Side-chain replacements in a nanobody designed against a DUF6922 protein

The starting design was a nanobody (VHH) modelled with all three of its CDR loops against a bacterial DUF6922 domain-containing protein. Nothing was measured: the structures were predicted, and each sequence change was judged by how the prediction model scored the interface. Residues are numbered sequentially along each chain.

Target sequence: MEFNKNLFWDVQVETLDLEKHARFIIERVVSRGNRQDWQLLKRVYGKERIRDEAVRIRSLDKKTVSFLSVYLGLEKAEFRCCS

Starting nanobody: QVQLQESGGGLVAAGGSLRLSCAASGNISLNNALGWYRQAPGKERELVASIFGAGYTKYADSVKGRFTISRDNAKNTVYLAMASLKPEDTAVYYCAARTRIRFFTPLTTPGEADYWGQGTQVTVSS

Folding the sequences together gives this model.
Amino acid sequence: MEFNKNLFWDVQVETLDLEKHARFIIERVVSRGNRQDWQLLKRVYGKERIRDEAVRIRSLDKKTVSFLSVYLGLEKAEFRCCS
Amino acid sequence: QVQLQESGGGLVAAGGSLRLSCAASGNISLNNALGWYRQAPGKERELVASIFGAGYTKYADSVKGRFTISRDNAKNTVYLAMASLKPEDTAVYYCAARTRIRFFTPLTTPGEADYWGQGTQVTVSS
């Protein structure tokens, strides 16, 4: 199982670093990924790391923030994009 | 440059349990696939269990439900909890790592590993 290649059309996937580019990868998957991409993201990072990075993403659409708020158990004000 | 050192092997009665540990000399991270392979006398080295990221795991069918792989990146350590051990689990168990970022998947074939431990003997008596 791998992420949908179309998520990373603007970079060489071989150069992605899961630690250094965690916020970038998480943002792409939660904003543009399908259900399989989301399941993989959870396996790769785990809920705690997704929470830590997601609250620091500068820009998320309203639908994505609502989804993450429910998944993570956070208020919208806790997200950098929305405060 | 990673060095891997296994511990926790030994002699155990059938139905028993063991926990293997593998300490890494370098930092391990989400980019690293880690795994355990085993080799019985006269057989080829085979995958037992592998882990990528926080919890993307793969198990050999023969150990599924009995063995659990886990990792603690803060301690640079990967573990293999082995339960309900059988005589056919007798083998040298090797820790392995893929440190190059090529795939977002667990280890499968031995050729994917960049580094190997020296191995630890597990012997299950009937």

In CDR1, Ser29 rested against the target's Glu19. Leu30 lay on target Leu18, Glu19 and Tyr45, with a backbone hydrogen bond to Glu19, while Asn31 hydrogen-bonded to target Asp17 and the backbone of Leu18. In CDR2, Phe52 covered target Leu18 and Val44, and Ala54 and Gly55 made backbone hydrogen bonds to a target helix at Arg43 and Val44. Tyr56 lay against target Leu40 and Arg43 and bonded to the backbone of Met1. From CDR3, Phe104 met target Phe3 and Leu18. This design was the first template, the best sequence so far, from which a candidate was made and with which it was compared.

The first candidate combined Y56R and F103T, and predicted affinity fell sharply. No reliable pose emerged. Arginine in place of Tyr56 would have put a positive charge near target Arg43 and removed a ring from Leu40, a plausible cost. Phe103 had only grazed target Glu2, but its share could not be separated.

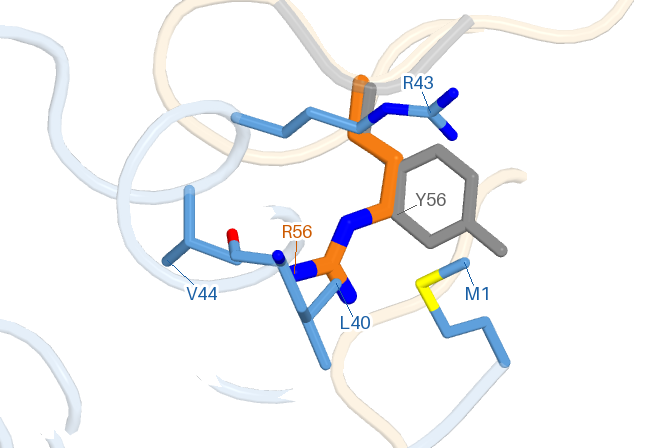
Y56R laid onto the template's pose, with the old side chain in gray, the new one in orange, and target Met1, Leu40, Arg43 and Val44 in blue. In every panel, a dashed line is a polar contact in that particular model; the text counts only contacts that most of the models share.

With A54V and I101R, predicted affinity rose. Val54 kept a backbone bond to target Val44 and offered Tyr45 a larger nonpolar side chain. In CDR3, where isoleucine had hardly reached the target, Arg101 formed a salt bridge with target Asp17. Binder Phe104 and Thr105 also gained contacts with target Val13 and Glu2, respectively. Either replacement could have helped, and both entered the template.

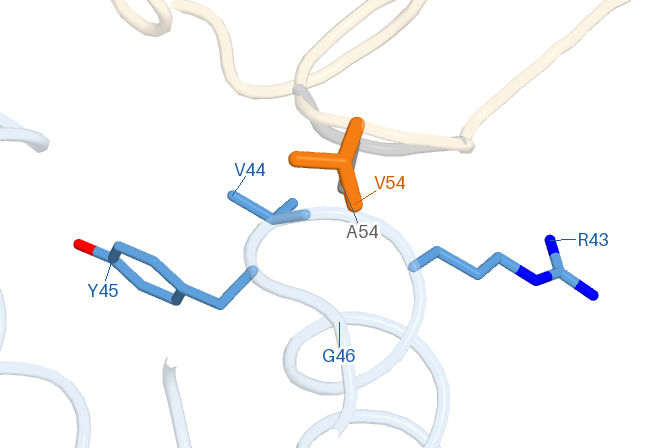
A54V beside target Arg43, Val44, Tyr45 and Gly46.

A candidate carrying L30I and F52W came out far behind in the prediction. It could not be placed with confidence. Both original side chains had touched target Leu18, so although the replacements remained hydrophobic, an earlier branch point or a larger ring may have fitted that surface poorly.

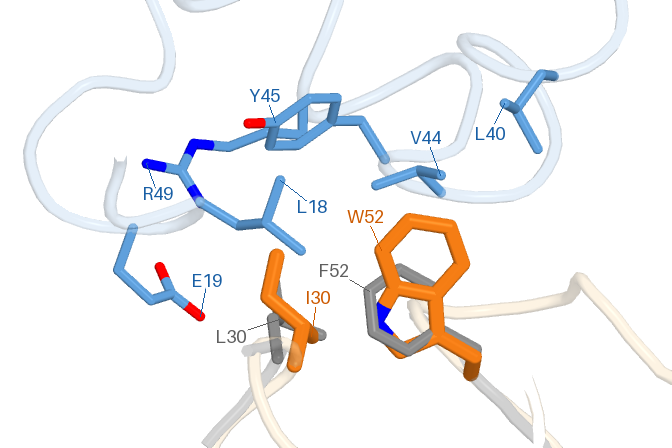
L30I and F52W with target Leu18, Glu19, Val44 and Tyr45.

The pair V54Y and F104T was far inferior by the score, and its pose was uncertain. In the template, Phe104 lay among target Phe3, Val13 and Leu18, a nonpolar cluster that small, polar threonine would probably cover poorly. Tyrosine also added considerable bulk beside the target helix.

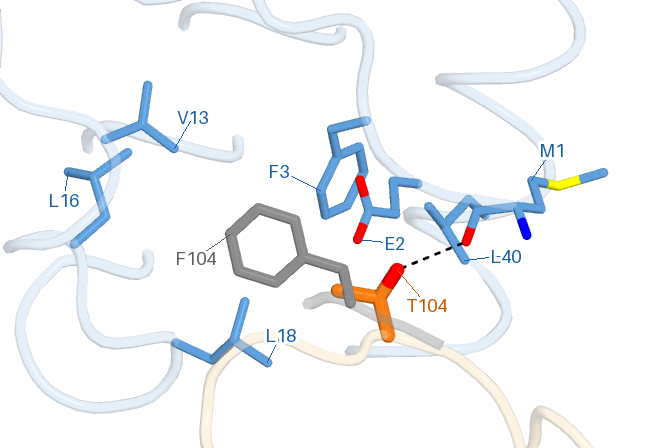
F104T among target residues including Phe3, Val13 and Leu18.

Predicted affinity increased with S29N and G55S. Asn29 rested on target Glu19 as serine had, and Ser55 kept the backbone bond to target Arg43. These unchanged contacts did not explain the gain. The candidate became the template.

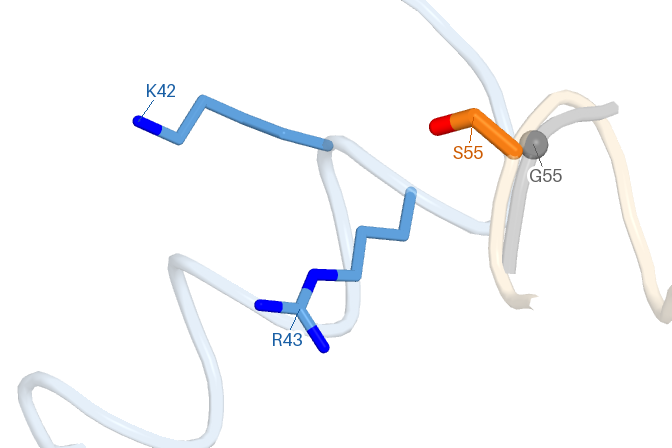
G55S next to target Lys42 and Arg43.

Two prolines, G53P and F104P, brought a large decrease in predicted affinity and left no dependable pose. Binder Gly53 had only brushed the target helix, but Phe104 had supplied both nonpolar packing and a backbone bond to target Glu2. Proline restricts the backbone and lacks an amide hydrogen, so it could have distorted either loop.

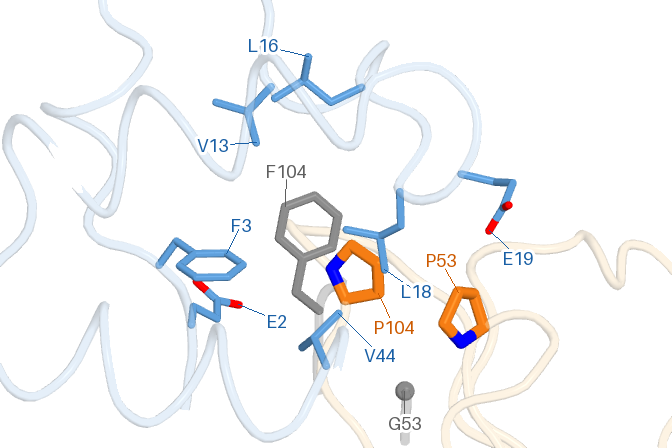
G53P and F104P with target Glu2, Phe3, Leu18 and Val44.

When V54M was paired with Y56E, predicted affinity fell steeply. Met54 retained the backbone bonds to the helix but lost valine's contact with target Gly46. Glu56 formed a salt bridge with target Arg43 and gave up the bond to Met1. The complementary charge was evidently not enough to offset what the pair cost.

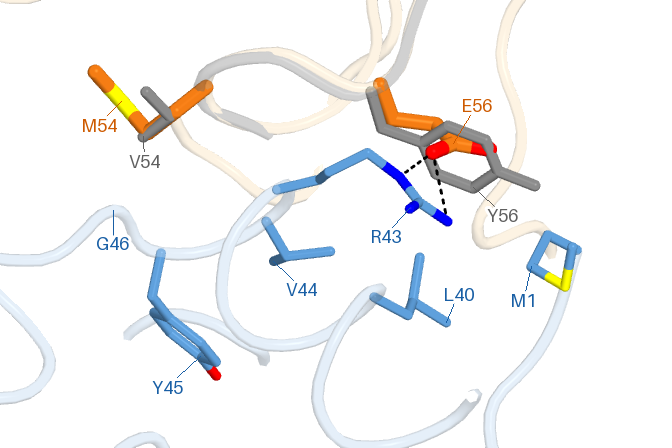
V54M and Y56E near target Met1, Arg43, Tyr45 and Gly46.

At the same positions, V54Y and Y56R came out far behind the template. Tyr54 kept its backbone bonds, but neither it nor binder Phe52 now packed against target Val44. Arg56 preserved the bond to target Met1 while sitting close to the like charge of Arg43. Repulsion and disturbed packing were both plausible causes.

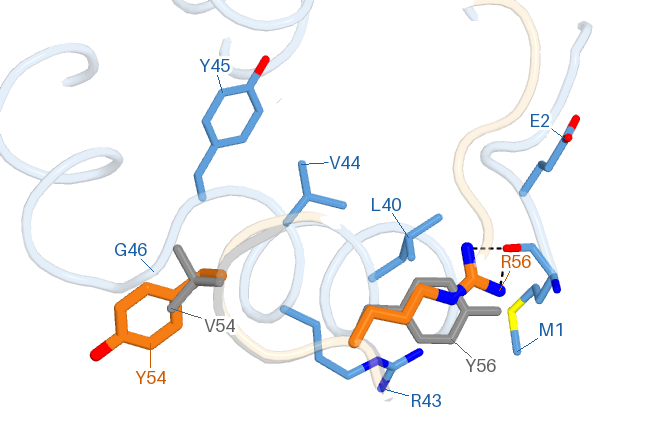
V54Y and Y56R near target Met1, Leu40, Arg43 and Val44.

The candidate with F52L and T105S was inferior by the score. Leu52 no longer reached target Leu18 and Val44, and Ser105 only skimmed target Glu2, against which threonine had rested. New contacts from binder Tyr56 to target Met1 and from binder Phe103 to target Lys5 did not compensate.

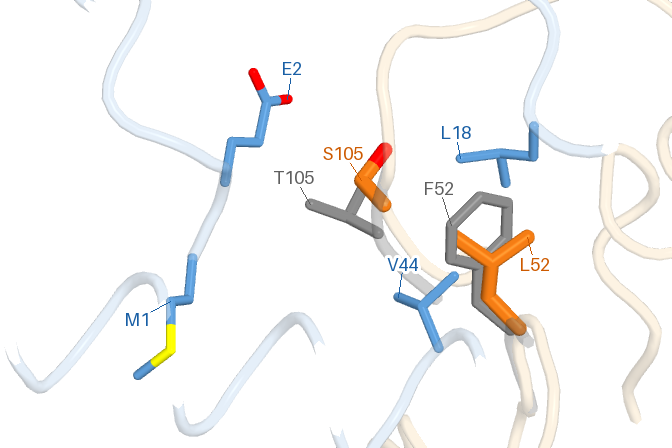
F52L and T105S with target Met1, Glu2, Leu18 and Val44.

T105S appeared again alongside T99P, and this candidate came out ahead in the prediction. Ser105 now hydrogen-bonded to target Glu2. Binder Arg101 exchanged its salt bridge for bonds to the target backbone at Val13 and Leu16, and Tyr56 gained packing against target Met1. Pro99 made no lasting contact, though it may have shaped CDR3. The result also suggested that F52L had been the liability in the preceding candidate. T99P and T105S were both carried into the template.

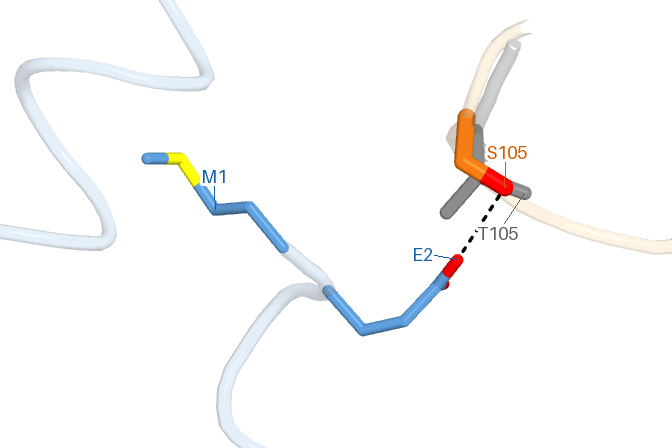
T105S beside target Met1 and Glu2.

N31R with S55D lowered predicted affinity greatly, and the model found no convincing arrangement. The compact amide of Asn31 had bonded to both target Asp17 and the backbone of Leu18. Arginine, although opposite in charge to Asp17, was perhaps too long for that geometry. The effect of aspartate at binder position 55 remained unresolved.

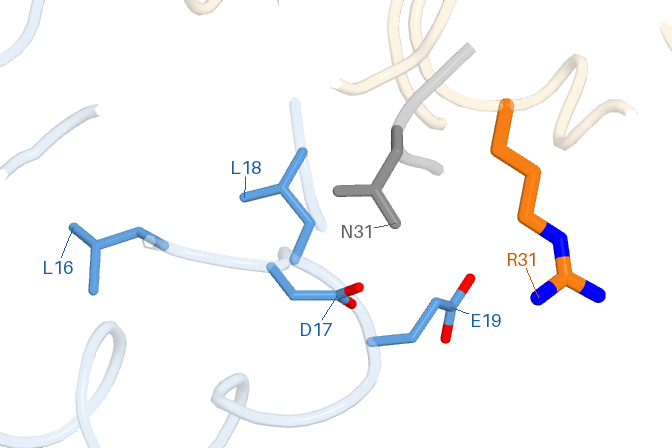
N31R superimposed on the template's pose, with target Leu16, Asp17, Leu18 and Glu19.

The replacements S55R and Y56K were far inferior by the score. The pose was unreliable, but in the template both positions contacted target Arg43. Two added positive charges would probably have been unwelcome there, and the tyrosine ring was lost as well.

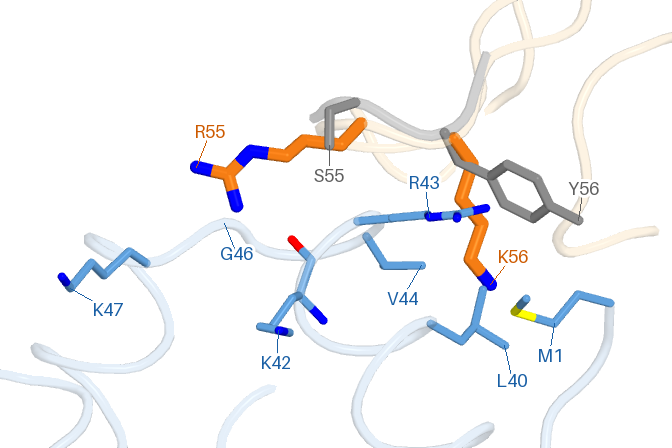
S55R and Y56K laid onto the template's pose, near target Leu40, Lys42, Arg43 and Lys47.

For N31R together with R101H, predicted affinity decreased sharply, with no trustworthy pose to inspect. Besides the loss of the Asn31 amide, the shorter histidine was unlikely to span the target backbone at Val13 and Leu16 as Arg101 had.

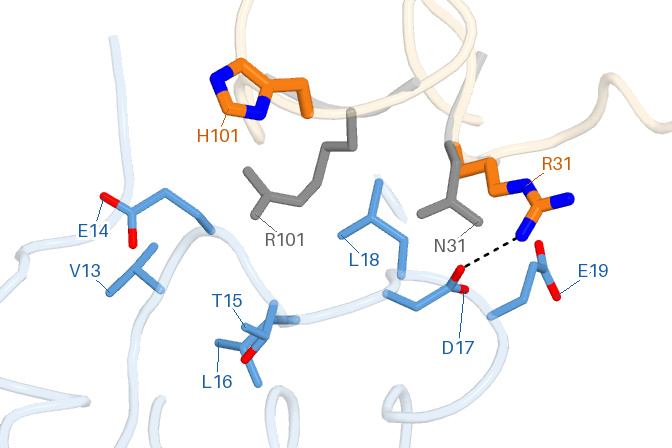
N31R and R101H along the target segment from Val13 to Glu19.

Combining N32Y with V54A put the candidate far behind in the prediction. Binder position 32 had no persistent contact before or after. Ala54 kept its backbone bonds but lost packing against target Val44 and Gly46, and binder Tyr56 and Arg101 lost their bonds to the target backbone. Binder Arg100 picked up contacts with target Leu16 and Leu18, apparently too little to make up the difference.

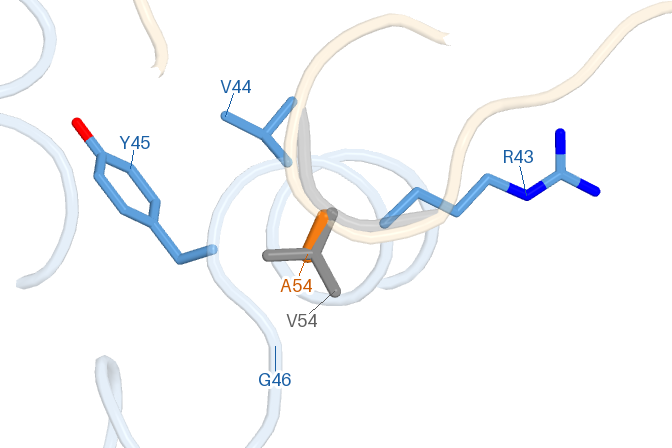
V54A against target Arg43, Val44, Tyr45 and Gly46.

A large fall in predicted affinity followed F52L and F103Y. Leucine again failed to cover target Leu18 and Val44, while Tyr103 stayed as peripheral as phenylalanine had been. CDR3 also lost hydrogen bonds to target Glu2 and Val13. The recurring gap supported a need for phenylalanine at position 52, although F52L had not been tested alone.

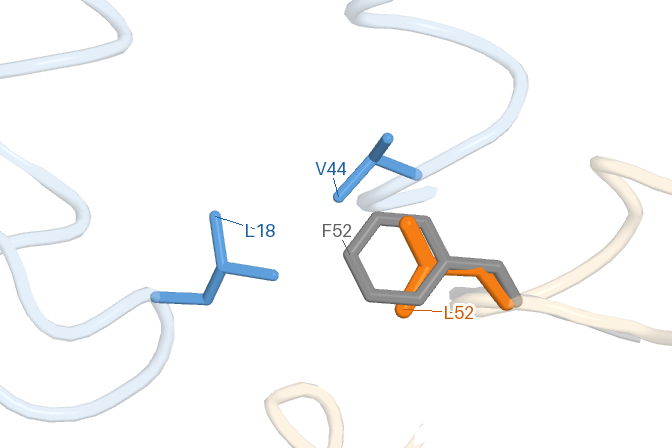
F52L facing target Leu18 and Val44.

With Y56N and S105Q, the candidate was far inferior by the score. Asn56 bonded to target Arg43 but gave up tyrosine's contacts with Met1 and Leu40. Gln105 touched target Glu2 without serine's hydrogen bond, and the backbone bond from binder Phe104 to Glu2 disappeared too. Polarity alone seemed insufficient at these sites.

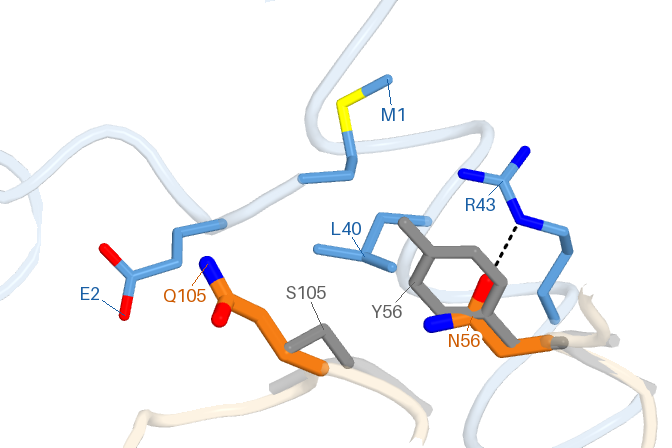
Y56N and S105Q with target Met1, Glu2, Leu40 and Arg43.

Y56S and F104L decreased predicted affinity by a wide margin. Ser56 retained only a contact with target Arg43, and Leu104 made glancing contacts where phenylalanine had settled against target Phe3, Val13 and Leu18. Binder Arg101 lost its bonds to the target backbone, and Phe52 lost target Val44. A new salt bridge from binder Arg100 to target Asp17 did not offset the removal of two aromatic rings.

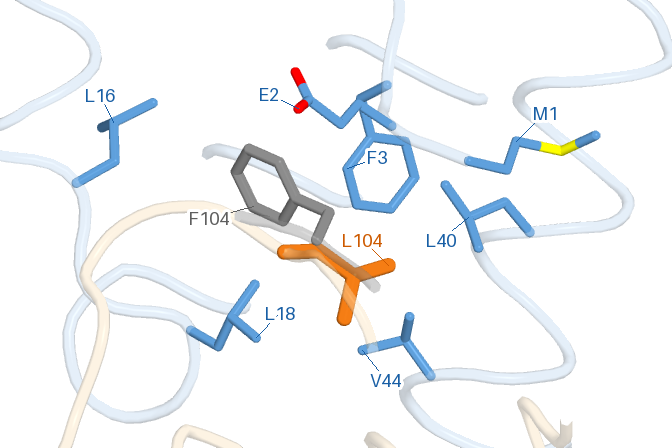
F104L amid target Met1, Glu2, Phe3, Leu18 and Leu40.

Restoring two starting residues through V54A and S105T made predicted affinity fall steeply. Alanine again lost packing against target Val44 and Gly46, and Thr105 touched target Glu2 without bonding to it. Binder Arg101 and Phe104 also lost hydrogen bonds. Small differences in side-chain size thus appeared to affect other parts of the interface.

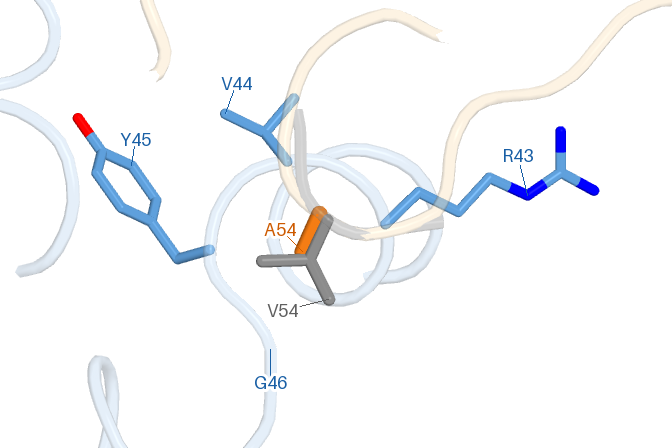
V54A with the target segment from Arg43 to Gly46.

The candidate bearing N29R and S55E came out far behind in the prediction. Arg29 held no stable contact with target Glu19 despite their opposite charges. Glu55 kept the backbone bond and leaned against target Arg43, but formed no salt bridge. Meanwhile, binder Arg101 lost its contacts with target Val13, Leu16 and Leu18, which may have contributed.

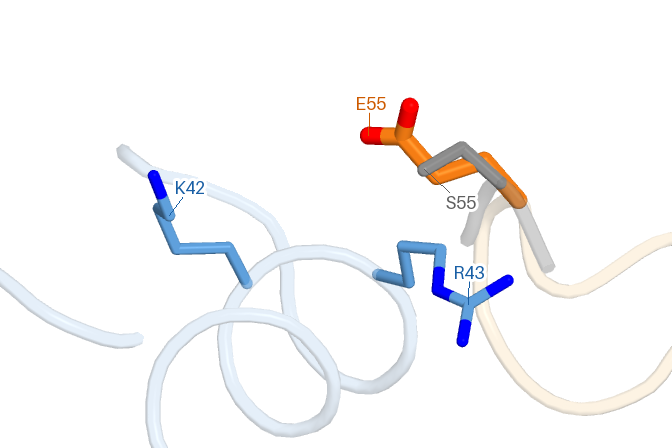
S55E beside target Lys42 and Arg43.

The best design overall was the template carrying S29N, A54V, G55S, T99P, I101R and T105S. Its predicted affinity was far above that of the starting nanobody, and its interface was modelled with confidence.

Final nanobody: QVQLQESGGGLVAAGGSLRLSCAASGNINLNNALGWYRQAPGKERELVASIFGVSYTKYADSVKGRFTISRDNAKNTVYLAMASLKPEDTAVYYCAARPRRRFFSPLTTPGEADYWGQGTQVTVSS

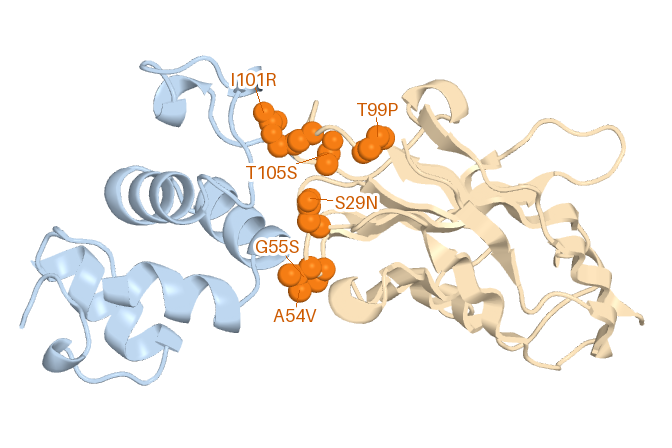
The final complex, with the target in pale blue, the binder in pale orange and the side chains that differ from the start as orange spheres.

Because replacements came in pairs, the preferences of single positions remained inferences. The predictions favored a nonpolar centre of binder Leu30, Phe52 and Phe104 around target Leu18, with Tyr56 lying across target Met1, Leu40 and Arg43. Against the target helix, they favored backbone hydrogen bonds from binder positions 54 and 55, with a compact, branched valine at the first and a small serine at the second. Around this centre they favored polar groups of suitable reach: Asn29 at target Glu19, Asn31 at target Asp17 and Leu18, Arg101 at the target backbone of Val13 and Leu16, and Ser105 at target Glu2, with Pro99 possibly supporting the loop.

The predictions disfavored candidates that replaced the aromatic residues at binder positions 52, 56 or 104, shrank or enlarged Val54, put arginine at 29 or 31, or placed a charge of either sign at 55 or 56. On this surface, they favored close packing and well-placed hydrogen bonds over additional charge pairs gained at their expense.